Side-chain changes in a nanobody directed at a DUF465 protein

The starting design is a 122-residue nanobody, modelled against a helical face of a DUF465 domain-containing protein from Desulfovibrionales, possibly one domain of it. All structures and binding effects described here come from computation rather than measurement.

Target: MEQYELDLITKYGDQDPQIKELWEEHLSLERELERFANKPFLSPQEESQMKEIKKRKLAGKSKLQDLLEEYRKREA

Starting design: QVQLQESGGGLVQAGGSLRLSCAASGTLSYILLDGWYRQAPGKEREFVATITSGGSTNYADSVKGRFTISRDNAKNTVYLQMNSLKPEDTAVYYCAVSRNPFSRTAGEFDYWGQGTQVTVSS

The two are predicted to dock like this:
Amino acid sequence: MEQYELDLITKYGDQDPQIKELWEEHLSLERELERFANKPFLSPQEESQMKEIKKRKLAGKSKLQDLLEEYRKREA
Amino acid sequence: QVQLQESGGGLVQAGGSLRLSCAASGTLSYILLDGWYRQAPGKEREFVATITSGGSTNYADSVKGRFTISRDNAKNTVYLQMNSLKPEDTAVYYCAVSRNPFSRTAGEFDYWGQGTQVTVSS
């Protein structure tokens, strides 16, 4: 995430529930990934879970960036 | 990953002023909310003030008009200017930070300082 995107989240997130929900989901998925980062070994099931979480995080980030772009255009 | 250090606490007479500082170090990417909380003996930790990375502020009703939160982005330091202090302001003051600018409760903050004592005598 670029700094201007973080600024848009901060500015508009209280008035747009989609921004708030997508950002809070992003942070939640990051916390889940941190659980795996502290383990020396992952089971095949854990590796699959980690990959699914990364996929969800990327999809949510894309949705958020698209939404933020609409706000950026309004400020231009 | 983030370490917070409060300073500026002490003993002051009622009606006096203090300025608290909170210096942040470590991995500071995506810190979007800074806040001050306080805890008096025998009480739960209480919200005092927050400031977003964009400069938007929020205050507890009990401190509005007397306390001012501000931030120096170049120094990664947050300040709490406390004026017209009352004995009821006596507490340990904690700074806290979050990656979530929508955090509304103490449990939603990611990192906390160790606290600085403020004592207001009558």

Numbering runs sequentially along each chain, not by an antibody scheme. The binder's CDR1 rests on the target's Leu6 and Trp23, and CDR2 meets Thr10. CDR3 spans the face from Ile9 to Glu34, with binder residues Pro101 against Thr10, Arg104 paired with Asp14, and Asp110 paired with Arg31. Each round makes one change to the working design, the best so far.

Round 1 puts glycine in place of the binder's Leu32, which packs against the target's Leu6 and Trp23. The change makes the predicted interaction weaker than in the starting design. The variant has no reliable pose, but removing the side chain presumably leaves this hydrophobic patch uncovered. Leucine stays.

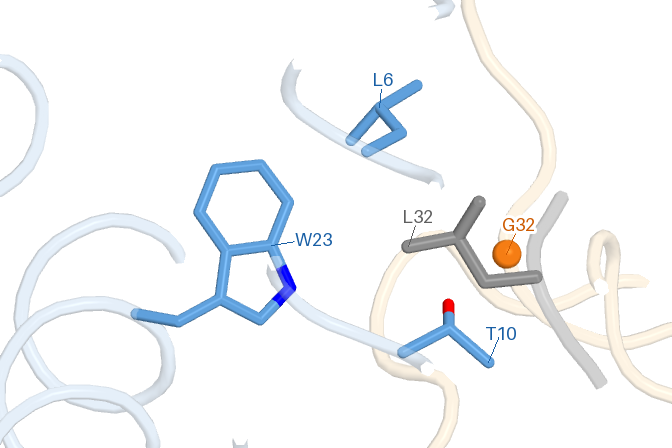
Glycine in place of Leu32 near the target's Leu6, Thr10 and Trp23, with the old side chain gray, the new residue orange and target residues blue. Throughout, dashed lines are the polar contacts of just the one model drawn; the description keeps to bonds found in a majority of the models.

Round 2 tries phenylalanine in place of the binder's Tyr30, which lies against the target's Leu6. The modelled effect is a probable wash. Phenylalanine keeps no consistent contact, suggesting that neither the hydroxyl nor this packing contributes much. Tyrosine is retained.

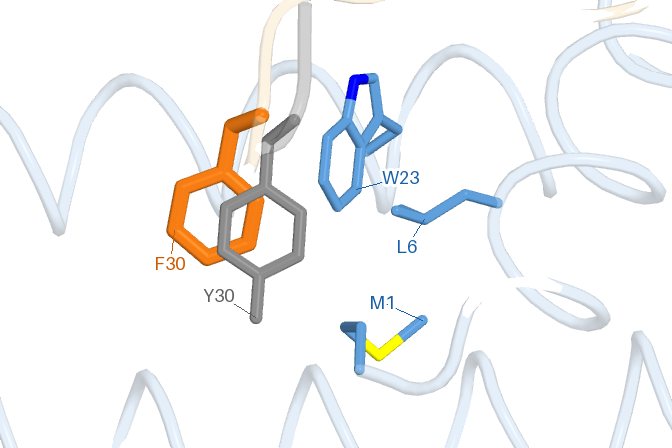
Phenylalanine in place of Tyr30, with the target's Met1, Leu6 and Trp23.

Round 3 places isoleucine at the binder's Asn100, which hydrogen-bonds to the target's Glu24 and rests on Leu27. Interaction is predicted to be disfavoured, and the change is dropped. The binding mode becomes uncertain; isoleucine might suit Leu27, but its side chain cannot donate a hydrogen bond to Glu24.

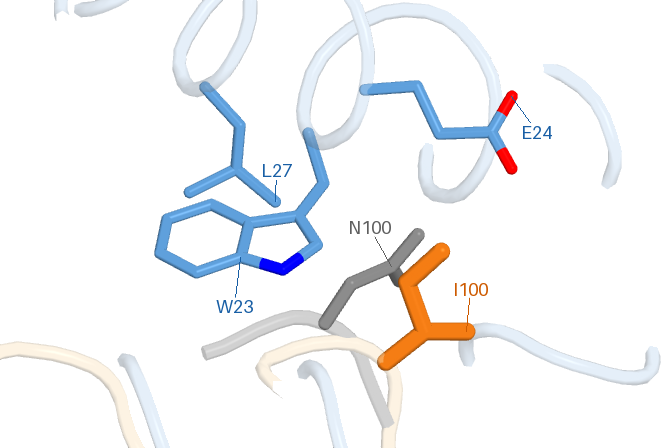
Isoleucine in place of Asn100, with the target's Trp23, Glu24 and Leu27.

Round 4 has leucine in place of the binder's Phe102, whose ring contacts the target's Ile9, Gly13, Asp14 and Lys20. Computed binding deteriorates sharply, and no dependable pose emerges. A glycine leaves room on a helix surface, and a broad, flat ring probably fills the space over Gly13 better than leucine can. Phenylalanine stays.

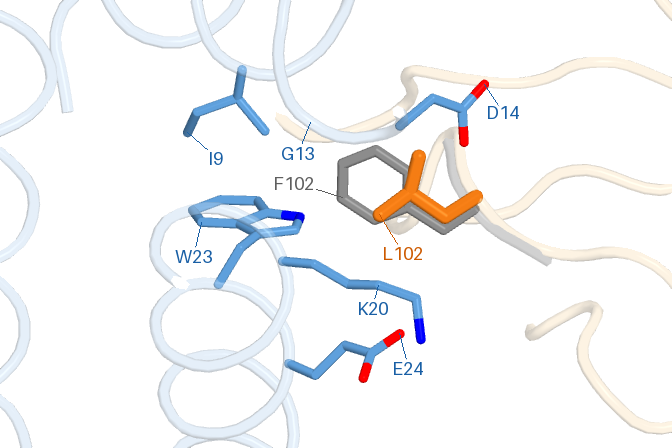
Leucine in place of Phe102, with the target's Ile9, Gly13, Asp14, Lys20, Trp23 and Glu24.

Round 5 introduces arginine in place of the binder's Thr105, a CDR3 residue with no stable target contact. The predicted interaction is neither stronger nor weaker. Arginine also finds no lasting partner, so its charge is apparently too remote to help. It is not adopted.

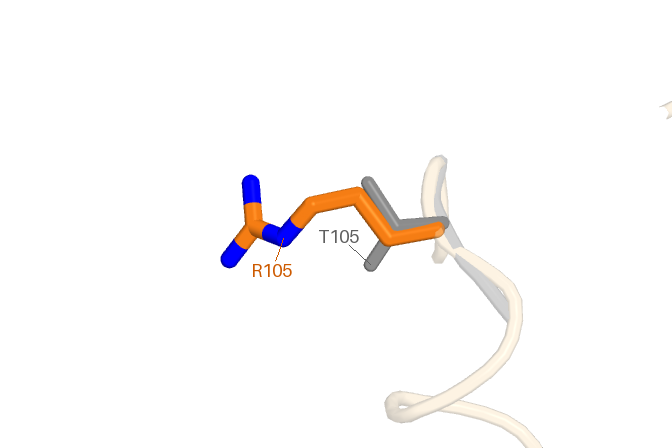
Arginine in place of Thr105, with no target residue near enough to draw.

Round 6 tries asparagine in place of the binder's Ser53, which only grazes the target's Asp7 and Thr10 from CDR2. The prediction is a probable improvement. Asparagine hydrogen-bonds to Asp7 and Thr10 and packs against the latter, its longer side chain apparently reaching polar groups that serine falls short of. Asn53 enters the working design.

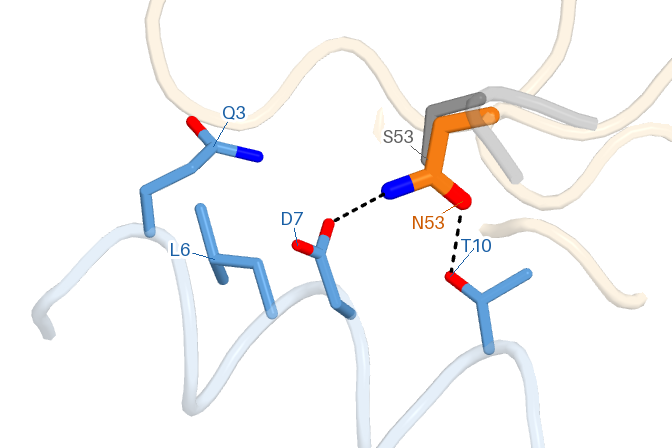
Asparagine in place of Ser53, with the target's Gln3, Leu6, Asp7 and Thr10.

Round 7 puts aspartate in place of the binder's Phe102, the ring over the target's Ile9, Gly13, Asp14 and Lys20. Interaction is expected to be strongly disfavoured. The variant cannot be placed with confidence, but it gives up the ring's packing and would probably bring a negative charge near Asp14. It is discarded.

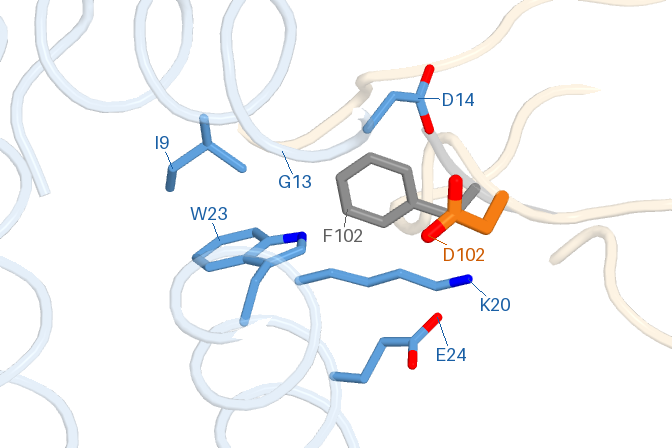
Aspartate in place of Phe102, laid onto the earlier design's pose, with the target's Ile9, Gly13, Asp14, Lys20, Trp23 and Glu24.

Round 8 sets asparagine in place of the binder's Leu32, against the target's Leu6 and Trp23. Relative to the working design, predicted binding deteriorates greatly, leaving the pose unresolved. Asparagine roughly shares leucine's shape, so the likely problem is a polar amide on a nonpolar surface. Leucine is kept.

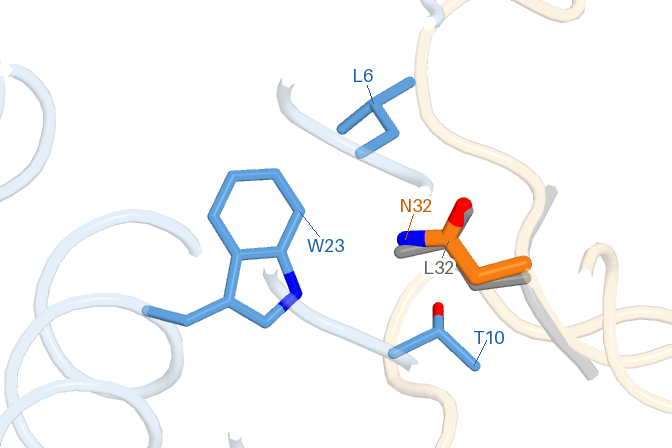
Asparagine in place of Leu32, with the target's Leu6, Thr10 and Trp23.

Round 9 has alanine in place of the binder's Asn100, the partner of the target's Glu24 and Leu27. This makes the modelled interaction much weaker, with no credible pose. A methyl group cannot supply the hydrogen bond and probably loses most of the packing too. Asparagine stays.

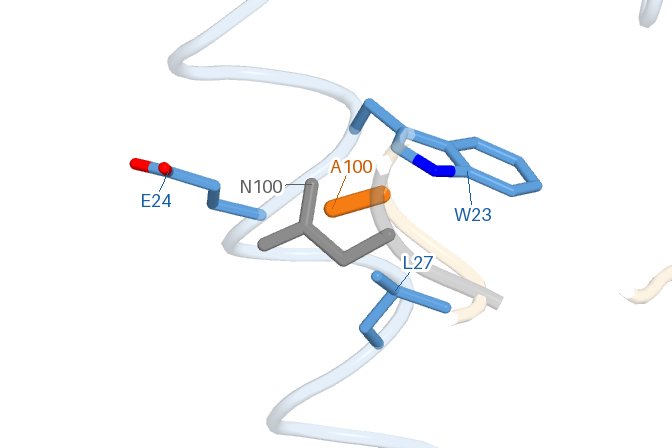
Alanine in place of Asn100, with the target's Trp23, Glu24 and Leu27.

Round 10 tries aspartate in place of the same Asn100, exchanging the amide bonded to the target's Glu24 for a carboxylate. The computed result is a probable impairment. Aspartate packs against Glu24 and Leu27, but like charges now meet where the hydrogen bond was, which likely explains the loss. The binder's Tyr30 gains a hydrogen bond to the backbone of the target's Met1, evidently too little to compensate. The change is dropped.

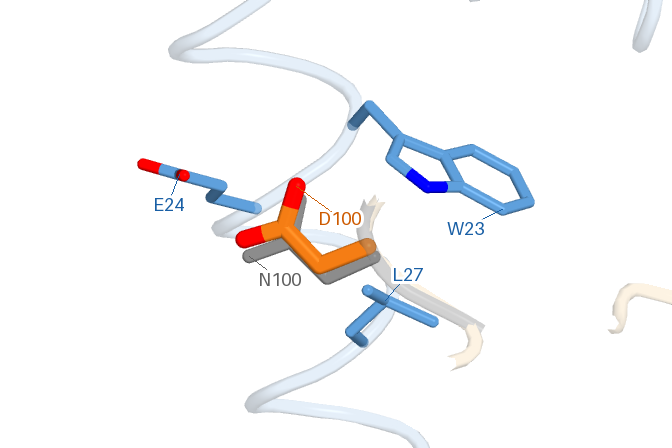
Aspartate in place of Asn100, with the target's Trp23, Glu24 and Leu27.

Round 11 puts glycine in place of Asn100, removing the binder side chain that meets the target's Glu24 and Leu27. Interaction is predicted to be heavily disfavoured, and the pose is uncertain. Glycine and alanine cost more than isoleucine or aspartate, suggesting that bulk matters here alongside the hydrogen bond. Asn100 remains.

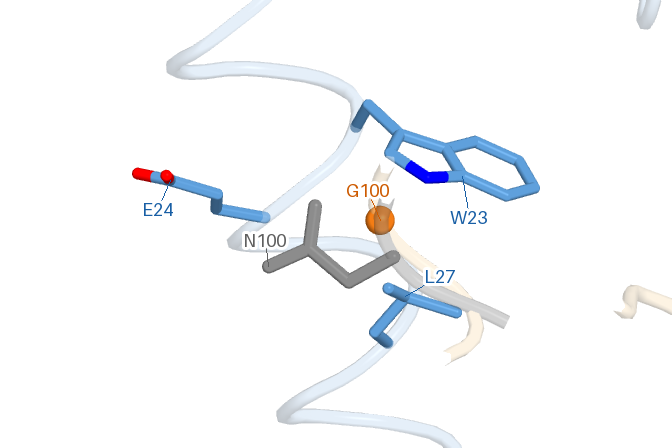
Glycine in place of Asn100, with the target's Trp23, Glu24 and Leu27.

Round 12 introduces lysine in place of the binder's Leu32, which covers the target's Leu6 and Trp23. Modelled binding deteriorates severely, without a trustworthy pose. Burying a charge is probably costly here: as with asparagine, a polar group seems less tolerable than an absent side chain. Leucine stays.

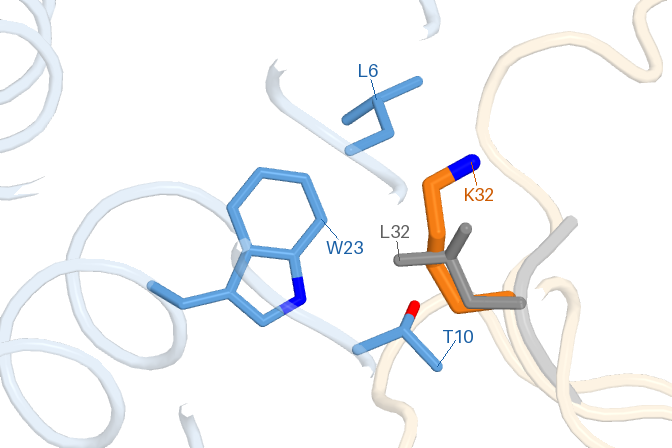
Lysine in place of Leu32, with the target's Leu6, Thr10 and Trp23.

Round 13 tries methionine in place of the binder's Arg99. In the working design this arginine makes a backbone hydrogen bond to the target's Trp23, lies along Leu27 and forms a salt bridge with Glu34, despite the like-charged Arg31 nearby. The change makes the predicted interaction weaker. Methionine preserves the Trp23 and Leu27 contacts, so the lost salt bridge probably outweighs any relief from repulsion. Arginine is retained.

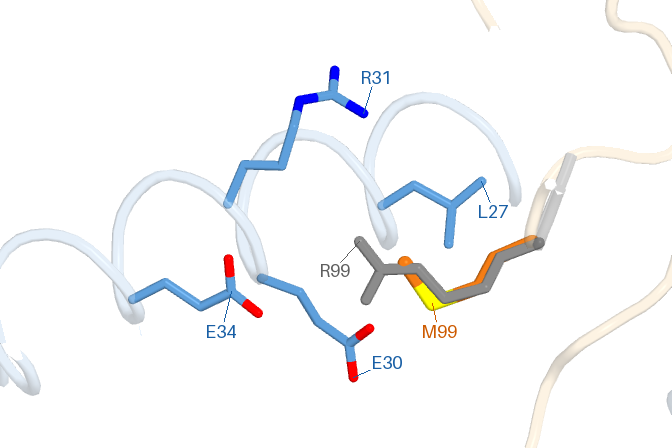
Methionine in place of Arg99, with the target's Leu27, Glu30, Arg31 and Glu34.

Round 14 has isoleucine in place of the binder's Arg99, which touches the target's Trp23, Leu27 and Glu34. The prediction is a probable impairment, and a large one. No firm pose is found. Beyond losing the charge, branching next to the backbone may disturb the hydrogen bond to Trp23 that methionine keeps. The change is discarded.

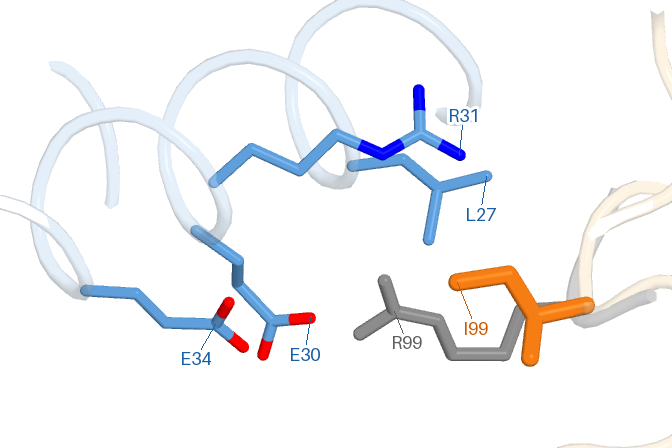
Isoleucine in place of Arg99, with the target's Leu27, Glu30, Arg31 and Glu34.

Round 15 puts valine in place of the binder's Gly54, a CDR2 residue that just brushes the target's Thr10. Interaction is expected to be strongly favoured. Valine packs against Asp7, Thr10 and Lys11, probably filling vacant space along the helix; even these polar residues have carbon atoms that a compact hydrophobic group can cover. Val54 joins Asn53 in the working design.

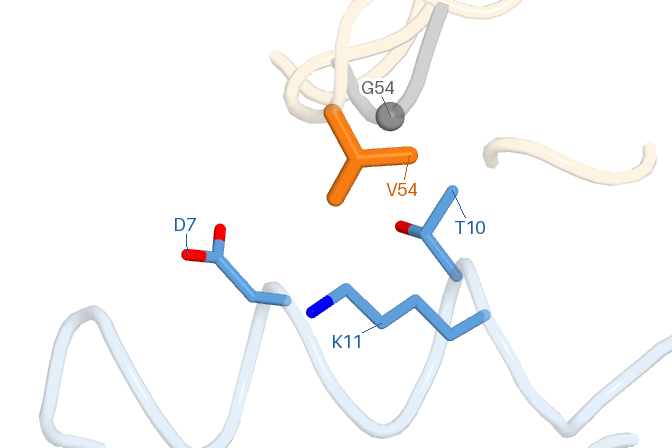
Valine in place of Gly54, with the target's Asp7, Thr10 and Lys11.

Round 16 sets asparagine in place of the binder's Arg99, which now pairs with both Glu30 and Glu34 of the target while still contacting Trp23 and Leu27. Computed binding deteriorates. Like methionine, asparagine keeps the backbone hydrogen bond and Leu27 packing but forms no salt bridge, again pointing to the value of a long, positive side chain. Arginine stays.

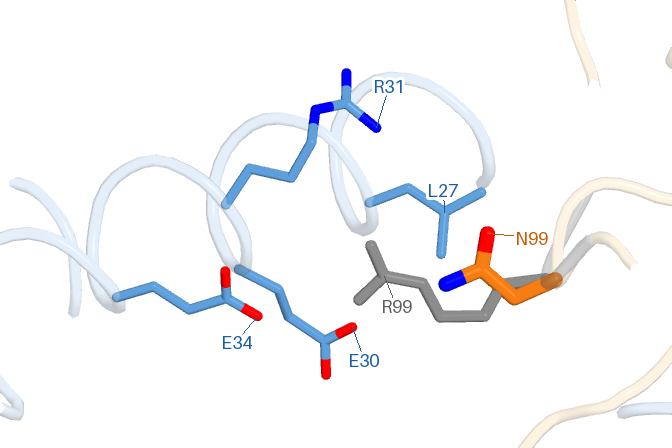
Asparagine in place of Arg99, with the target's Leu27, Glu30, Arg31 and Glu34.

Round 17 tries alanine in place of the binder's Ser98, which has no persistent contact with the target. The predicted interaction is essentially unchanged. Alanine likewise stays clear of the target, and the hydroxyl appears dispensable. The working design keeps serine.

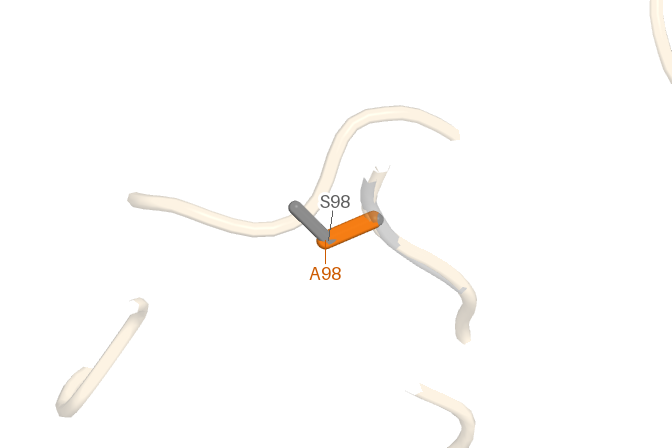
Alanine in place of Ser98, with no target residue near enough to draw.

Round 18 introduces phenylalanine in place of the binder's Thr52, which sits against the target's Thr10. The modelled effect is a probable impairment. The ring still packs on Thr10, and the binder's Phe102 gains contact with the target's Trp23, so the contacts do not explain the loss. Threonine is retained.

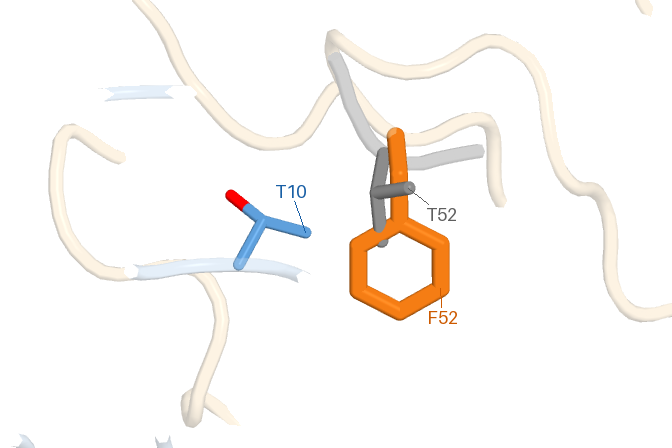
Phenylalanine in place of Thr52, with the target's Thr10.

Round 19 puts proline in place of the binder's Phe102, which spans the target's Ile9, Gly13, Asp14 and Lys20. Interaction is predicted to be greatly disfavoured. Proline merely skims Thr10 and Asp14. The binder's Pro101 gains contact with Gly13, but its Val54 leaves Thr10, Arg99 loses the Glu34 salt bridge, and Asn100 loses the Glu24 hydrogen bond. These distant losses suggest that Phe102 helps seat the whole binder, and it stays.

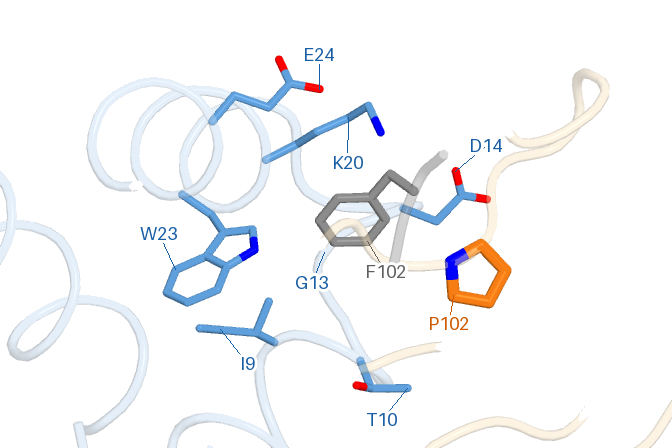
Proline in place of Phe102, with the target's Ile9, Thr10, Gly13, Asp14, Lys20, Trp23 and Glu24.

The best design overall carries asparagine in place of Ser53 and valine in place of Gly54. It is predicted to bind far better than the starting design, with moderate confidence in the modelled interface.

Final design: QVQLQESGGGLVQAGGSLRLSCAASGTLSYILLDGWYRQAPGKEREFVATITNVGSTNYADSVKGRFTISRDNAKNTVYLQMNSLKPEDTAVYYCAVSRNPFSRTAGEFDYWGQGTQVTVSS

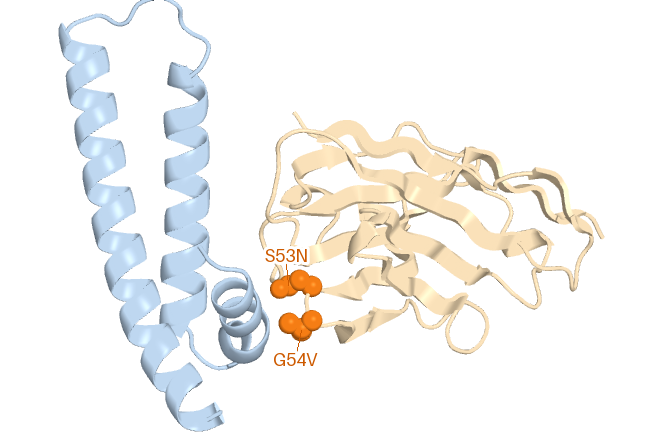
The final complex, with the target pale blue, the binder pale orange, and side chains that differ from the start as orange spheres.

For this target, the predictions favour an aromatic ring at binder position 102 over the target's Gly13, and leucine at 32 against Leu6 and Trp23. They favour an amide at 100 to bond with Glu24, and arginine at 99 to reach Glu30 and Glu34. Around the target's Asp7, Thr10 and Lys11, where both gains arise, they favour asparagine at 53 for hydrogen bonding and valine at 54 for packing. The single changes tried at 30, 98 and 105 make little predicted difference. The predictions argue against polar, charged or absent side chains at 32, small, acidic or hydrophobic ones at 100, neutral ones at 99, a bulky ring at 52, and giving up the ring at 102.